The site on this target, a methylated-DNA-[protein]-cysteine S-methyltransferase DNA binding domain-containing protein from the Microgenomates group, posed a problem of mixed chemistry. Its helices and loops placed nonpolar side chains among lysines and acidic residues, and covering such a surface risks burying charges without partners.

Target sequence: MKLDKVFEIVSKIPKGKVMTYGQIAKILDTNPRLVGFALHRNKDIEKVPCHRVVKSDGHLATGYAHGGIEKQRDKLEQEGILFAGNRIDLQKSLFS

Starting nanobody (VHH) sequence: EVQLVESGGGLVQAGGSLRLSCVASGIIVRDHTMAWYRQPPGNERDWVATIIRDLPIYADSVKGRFTVSRDNAKNTLYLQMNSLEPEDTATYYCWDYNNDIWGQGTLVTVSS

Predicted starting complex, target first:
Amino acid sequence: MKLDKVFEIVSKIPKGKVMTYGQIAKILDTNPRLVGFALHRNKDIEKVPCHRVVKSDGHLATGYAHGGIEKQRDKLEQEGILFAGNRIDLQKSLFS
Amino acid sequence: EVQLVESGGGLVQAGGSLRLSCVASGIIVRDHTMAWYRQPPGNERDWVATIIRDLPIYADSVKGRFTVSRDNAKNTLYLQMNSLEPEDTATYYCWDYNNDIWGQGTLVTVSS
Repeated sequence: MKLDKVFEIVSKIPKGKVMTYGQIAKILDTNPRLVGFALHRNKDIEKVPCHRVVKSDGHLATGYAHGGIEKQRDKLEQEGILFAGNRIDLQKSLFS
Repeated sequence: EVQLVESGGGLVQAGGSLRLSCVASGIIVRDHTMAWYRQPPGNERDWVATIIRDLPIYADSVKGRFTVSRDNAKNTLYLQMNSLEPEDTATYYCWDYNNDIWGQGTLVTVSS
């Protein structure tokens, strides 16, 4: 199980940037569902900013454990992420 | 065409050190997310380390012993391996996340 490695990667995402579940999964040679499972179990959102992990199409996942899509969007907007409708422009915001 | 060529593998005694190199062509290593993986004999490929921009991240099994770095002038990714253990025996691969391109690997054998 690579739970700690998911947390370590996510802890490095700076404010104003995001990563995708697929990106993290590919780096760790696992699948995006396991990444989502790991992030759902996150107990320390200050150290591991799981709100900065989004879907590959720029939408937010419905399963964000710390208040759902609306809370996740609020956090990202406070950090300077811009949405076009319900979608983040990954060309501008992706940490890679 | 993107190519990654690993070198620096070999036979080393437990406790020893090796530095692996991954020379890239067709990309600028500084601009890409790059990683090291390893495949022990008869086992699946395991993640070793990733460098995202200037942020290295390590598997627990190598943290404190291995260091990933880049030499931008030589367009080369390095893996410095210290305090080697027999369990580190594997073929080590360089990976370019952005293009999903792998090198051919370099064999590291650590004897006890």

All structures and binding outcomes here were predicted rather than measured. Residues are numbered sequentially along each chain, not by an antibody scheme. Every change was made in the binder, and each round was built on and compared with the best design so far.

## Round 1

Asp31→Gly/Arg53→Gly reduced predicted binding and was discarded. In the binder, Asp31 of CDR1 had made no stable contact, while Arg53 of CDR2 had sat near the like-charged target Lys17. Although that repulsion was removed, the variant could not be placed confidently, perhaps because two glycines loosened the loops.

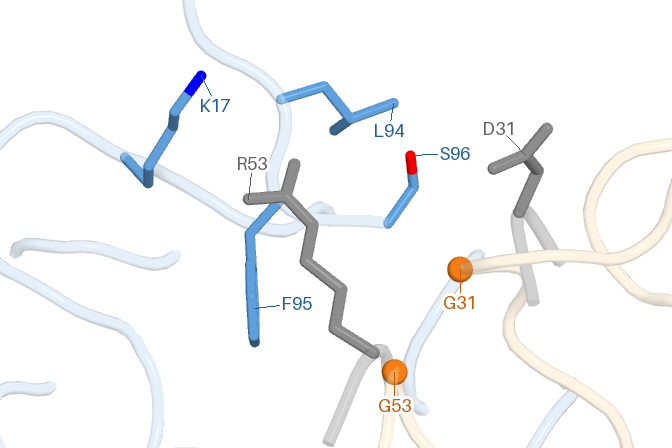
Arg53→Gly/Asp31→Gly with target Lys17, Leu94, Phe95 and Ser96, showing old side chains in gray, new ones in orange and target residues in blue. These views use one predicted model apiece and draw its polar contacts as dashes; only those that persist from model to model count as bonds in the text.

## Round 2

Ile52→Met/Arg53→His improved predicted binding and was carried forward. Binder Ile52 had rested against target Phe95 and Ser96. His53 took over those contacts and hydrogen-bonded to the Ser96 backbone, while Met52 reached target Ile9. The repulsion with target Lys17 disappeared, and the binder gained packing against target Ile27 and Asp29 but lost some contacts elsewhere. Neither change could be credited alone.

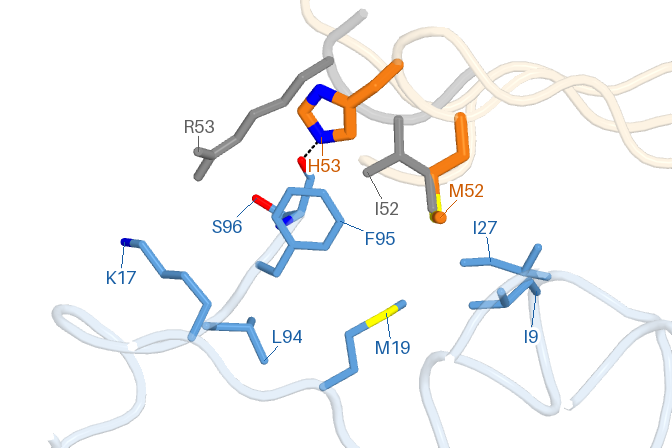
Ile52→Met/Arg53→His with target Ile9, Lys17, Phe95 and Ser96.

## Round 3

Ile28→Leu/Asn98→Gln left predicted binding essentially unchanged and was not kept. Position 28 of CDR1 made no lasting contact with either side chain, and the longer amide at position 98 of CDR3 only grazed target Ser96.

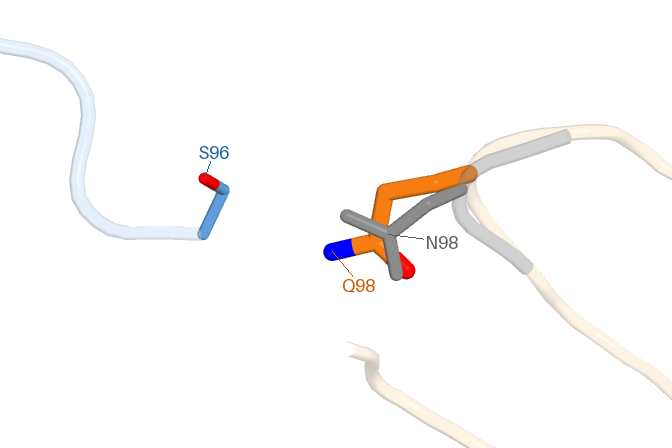
Asn98→Gln with target Ser96.

## Round 4

With Pro56→Gly, the nanobody was about as likely to bind, by the model, and proline stayed. Neither residue at this CDR2 position engaged the target consistently.

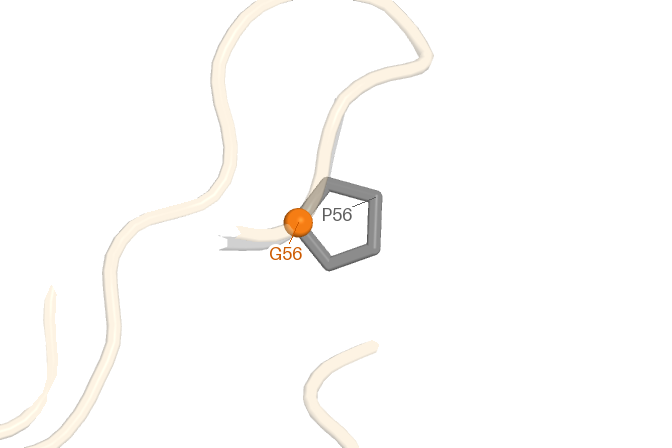
Pro56→Gly, with no target residue near enough to draw.

## Round 5

Asn98→Gln alone made no clear difference to predicted binding and was set aside. The glutamine again brushed target Ser96, and binder Trp47, in the framework, gained packing against target Lys2 without evident benefit.

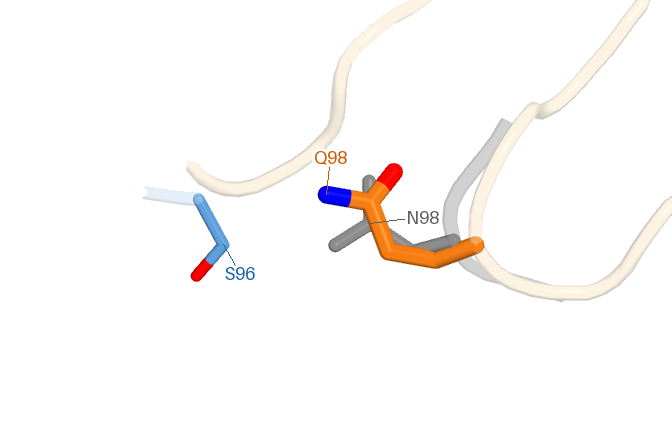
Asn98→Gln beside target Ser96.

## Round 6

Ile57→Val/Asn98→Gln/Asn99→Thr greatly improved predicted binding, and all three changes were kept. In CDR2, Val57 retained the isoleucine's contacts with target Lys5 and Ile9 and added target Leu28. Binder position 99 still made no stable contact, while Gln98 and Trp47 behaved as in round 5. The smaller valine may have seated better between the target's helices, but its contribution was not isolated.

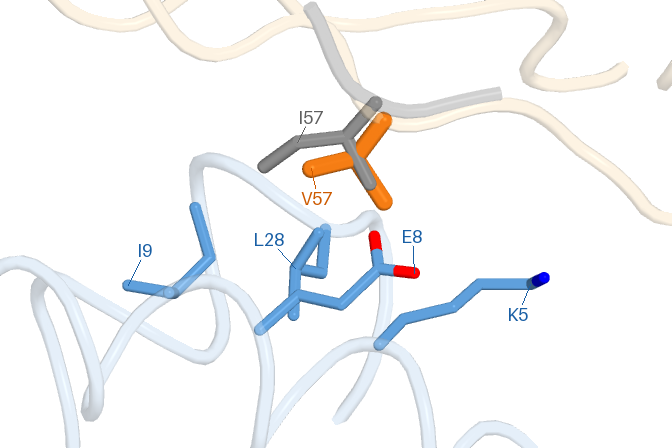
Ile57→Val with target Lys5, Glu8, Ile9 and Leu28.

## Round 7

Met52→Ile/Leu55→Tyr made the design less likely to bind, by the model, and was dropped. Binder Met52 had by now been contacting target Ile9, Met19 and Phe95, and the shorter, branched isoleucine lost Ile9. Leu55 of CDR2 had lain across target Glu8, Ile9 and Lys12, whereas tyrosine kept only Lys12. Poorer coverage of Ile9 was a plausible cause.

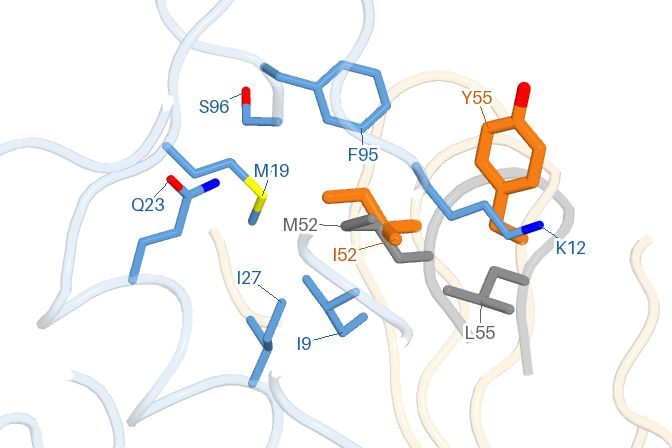
Met52→Ile/Leu55→Tyr with target Ile9, Lys12, Met19 and Phe95.

## Round 8

Predicted binding fell sharply with His53→Ile/Tyr97→Asn/Gln98→Lys, which was rejected. No reliable complex emerged. Isoleucine has no side-chain group to hydrogen-bond with target Ser96, and asparagine lacks the ring that Tyr97 of CDR3 had laid against target Gln23, Lys26 and Ile27. Either loss, or the added positive charge near a lysine-rich site, could have contributed.

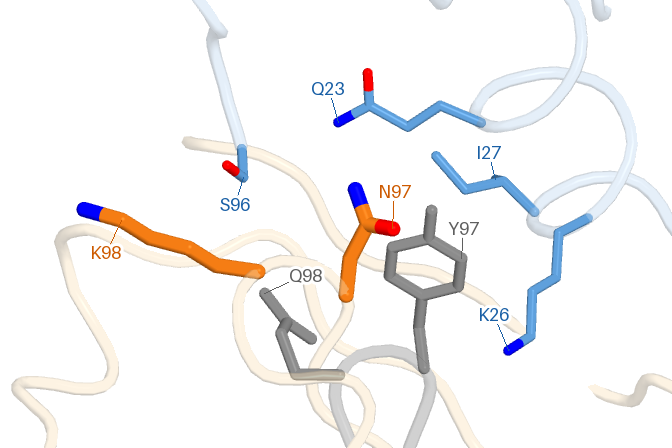
Tyr97→Asn/Gln98→Lys with target Gln23, Lys26, Ile27 and Ser96.

## Round 9

Pro56→Gly improved predicted binding and entered the best design so far. Like proline, glycine only skimmed target Glu8, but nearby binder Asp54 gained a salt bridge with target Lys12. A freer backbone may have allowed that pairing. Since the same change was neutral in round 4, its benefit apparently depended on the changes adopted in round 6.

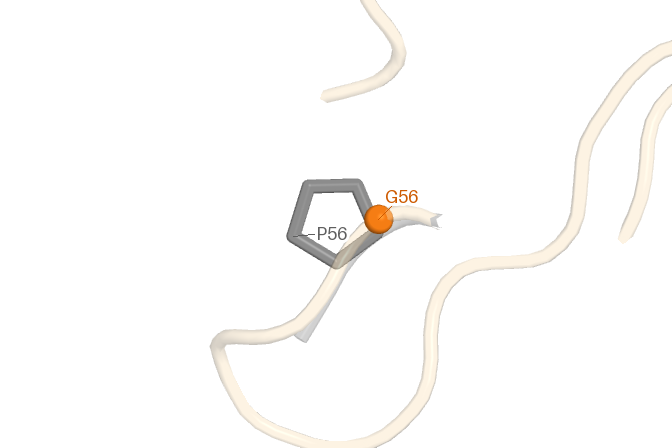
Pro56→Gly, with no target residue within drawing distance.

## Round 10

Ala59→Ser/Asp100→Gln greatly reduced predicted binding and was discarded. Position 59 of CDR2 remained marginal to target Lys5, but the neutral glutamine in CDR3 lost the salt bridge from Asp100 to target Lys26. Binder Trp47, His53 and Val57 also lost packing against target Lys2, Ser96 and Ile9, respectively. The charge pair may have steadied the wider interface, though an effect of the serine could not be excluded.

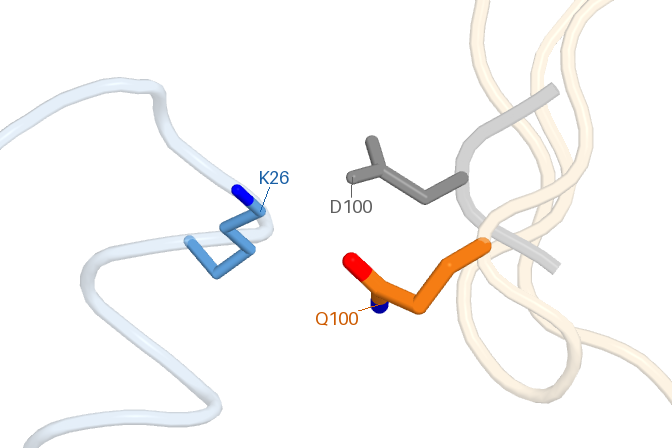
Asp100→Gln with target Lys26.

## Round 11

By the model, Leu55→Tyr/Val57→Pro/Asp100→Glu was far less likely to bind, and it was not kept. Its placement on the target was uncertain. Two aliphatic residues that had covered target Ile9 were replaced, one by a backbone-constraining proline, and the acid facing target Lys26 was lengthened. These effects could not be separated.

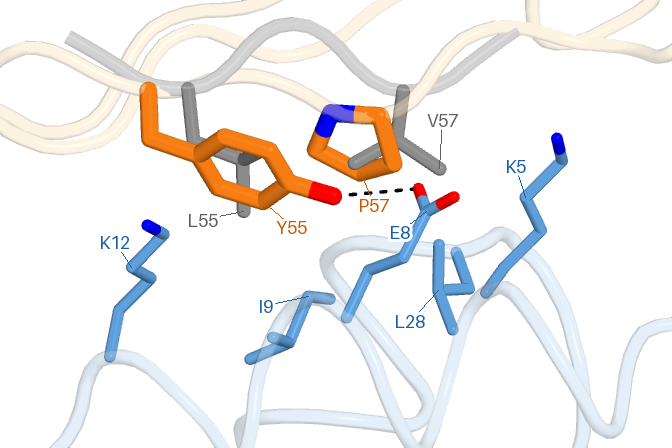
Leu55→Tyr/Val57→Pro with target Lys5, Glu8, Ile9, Lys12 and Leu28.

## Round 12

Leu55→Asn/Ala59→Val/Trp95→Phe caused a large drop in predicted binding and was rejected. The model found no dependable arrangement of the two chains. A polar amide probably replaced leucine poorly against target Ile9, but added bulk near target Lys5, or a smaller CDR3 ring against target Lys26, may also have mattered.

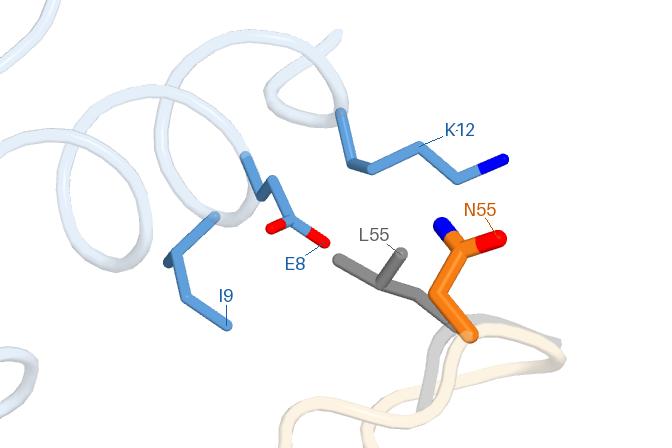
Leu55→Asn laid onto the earlier design's pose, with target Glu8, Ile9 and Lys12.

## Round 13

Asp54→Ile reduced predicted binding, so aspartate stayed. Isoleucine gave up the salt bridge to target Lys12 and found no stable contact in return. This single change supported the value of the pairing that appeared in round 9.

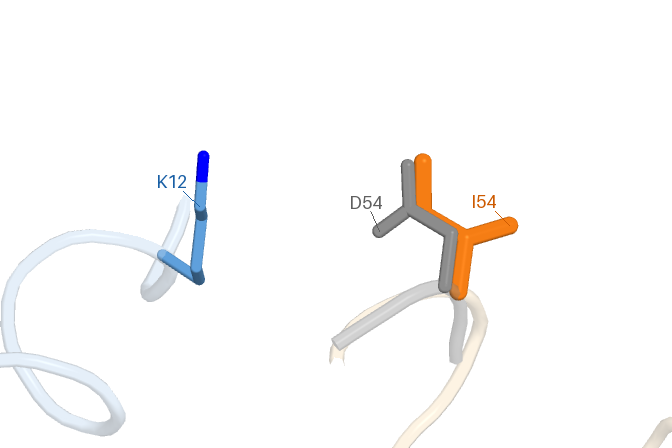
Asp54→Ile with target Lys12.

## Round 14

Met52→Phe left the nanobody less likely to bind, by the model, and methionine was retained. The ring kept the contacts with target Ile9, Met19 and Phe95 and added Ile27. However, binder Trp47 lost its packing against target Lys5, as did Val57 against target Ile9. The rigid ring may have displaced its neighbours enough to outweigh the local gain.

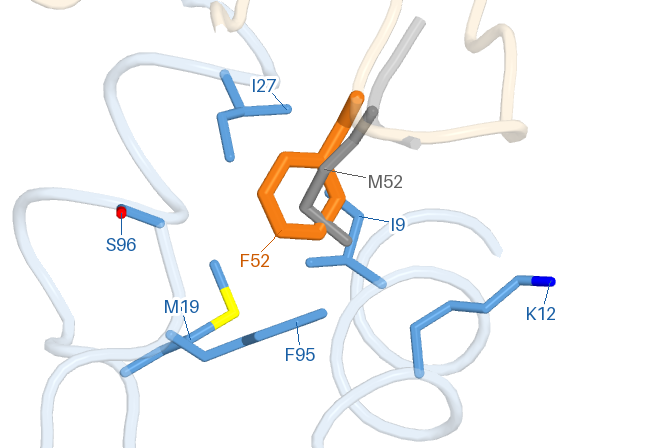
Met52→Phe with target Ile9, Met19, Ile27 and Phe95.

## Round 15

With Leu55→Arg, predicted binding was greatly reduced, and the change was dropped. No trustworthy pose was obtained. Although arginine could in principle pair with target Glu8, it probably sacrificed leucine's compact fit against target Ile9 and brought positive charge beside target Lys12.

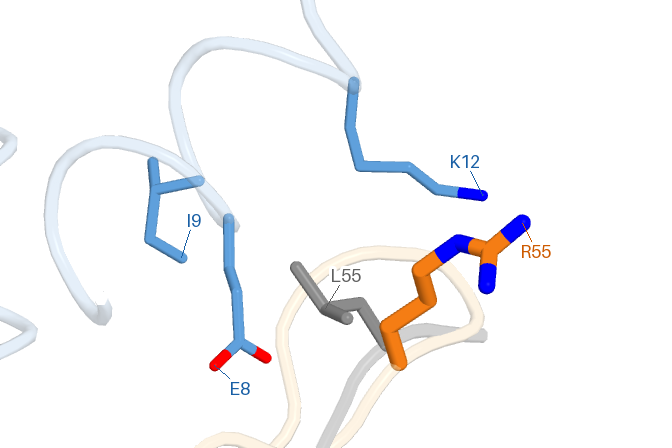
Leu55→Arg laid onto the earlier design's pose, with target Glu8, Ile9 and Lys12.

## Round 16

Arg30→Glu/Asp31→Phe/Met52→Phe lowered predicted binding and was not adopted. The two CDR1 positions had no consistent target contact before or after. Binder Phe52 again added target Ile27, while Val57 lost target Lys5 and Ile9, in keeping with the displacement inferred in round 14.

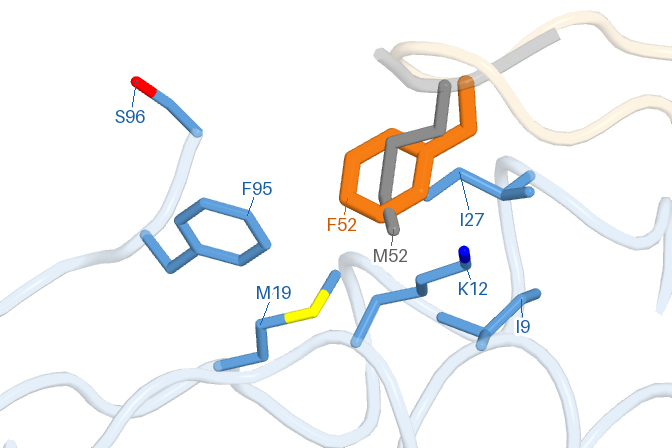
Met52→Phe among target Ile9, Met19, Ile27 and Phe95.

## Round 17

Met52→His/His53→Gln made binding much less likely, by the model, and was discarded. The complex could not be modelled with confidence. A polar ring at position 52 probably suited target Ile9, Met19 and Phe95 poorly, and glutamine removed the ring that had rested on target Phe95 and Ser96.

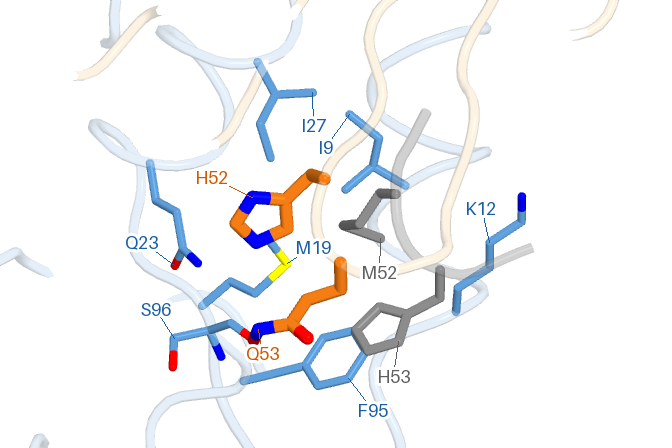
Met52→His/His53→Gln with target Ile9, Met19, Phe95 and Ser96.

## Round 18

Gly56→Lys/Val57→Leu strongly reduced predicted binding and was rejected. Binder Lys56 formed no stable contact, and Leu57 exchanged target Lys5 and Leu28 for Glu8 while keeping Ile9. The salt bridge from framework Lys63 to target Glu8 also disappeared. Lost flexibility, added bulk or both may have shifted CDR2.

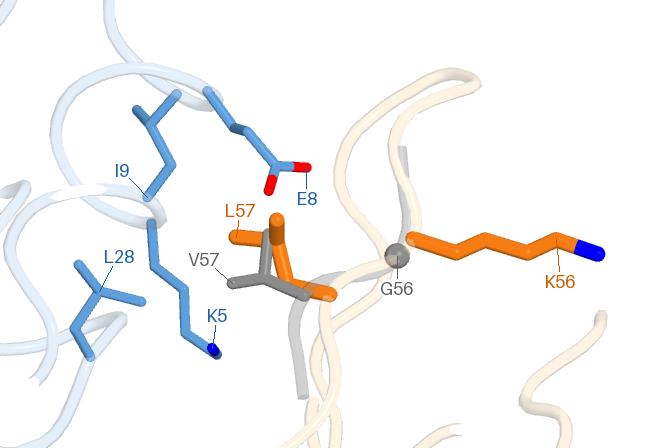
Gly56→Lys/Val57→Leu with target Lys5, Glu8, Ile9 and Leu28.

## The resulting design

The best design overall came from round 9 and carried Ile52→Met/Arg53→His/Pro56→Gly/Ile57→Val/Asn98→Gln/Asn99→Thr. By the model, it was far more likely to bind than the starting nanobody, and its interface was predicted with confidence.

Final sequence: EVQLVESGGGLVQAGGSLRLSCVASGIIVRDHTMAWYRQPPGNERDWVATIMHDLGVYADSVKGRFTVSRDNAKNTLYLQMNSLEPEDTATYYCWDYQTDIWGQGTLVTVSS

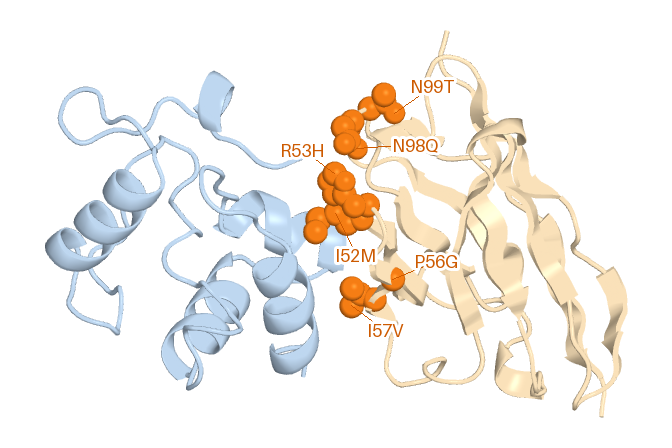
The final complex, with the target in pale blue, the binder in pale orange and side chains that differ from the start as orange spheres.

## What the predictions favored

The predictions favored a CDR2 that surrounded target Ile9 with moderately sized nonpolar side chains: flexible Met52, aliphatic Leu55 and small Val57. Beside them, binder His53 supplied a ring and a hydrogen bond at the target's C terminus, and Gly56 helped in the later background. Binder aromatics Tyr37, Trp47, Trp95 and Tyr97 covered the target stretch from Lys26 to Asp29, although none was tested alone. Complementary charges completed the interface, with binder Asp54, Asp60, Lys63 and Asp100 pairing with target Lys12, Lys5, Glu8 and Lys26, respectively.

Single changes argued against a bulky ring at binder position 52, loss of the acid at 54 and arginine at 55. Less directly, combined changes argued against polar residues at 52 or 55, leucine or proline at 57, and replacing His53, Trp95, Tyr97 or Asp100. Overall, the model preferred closely fitting nonpolar side chains bordered by acids facing the target's lysines.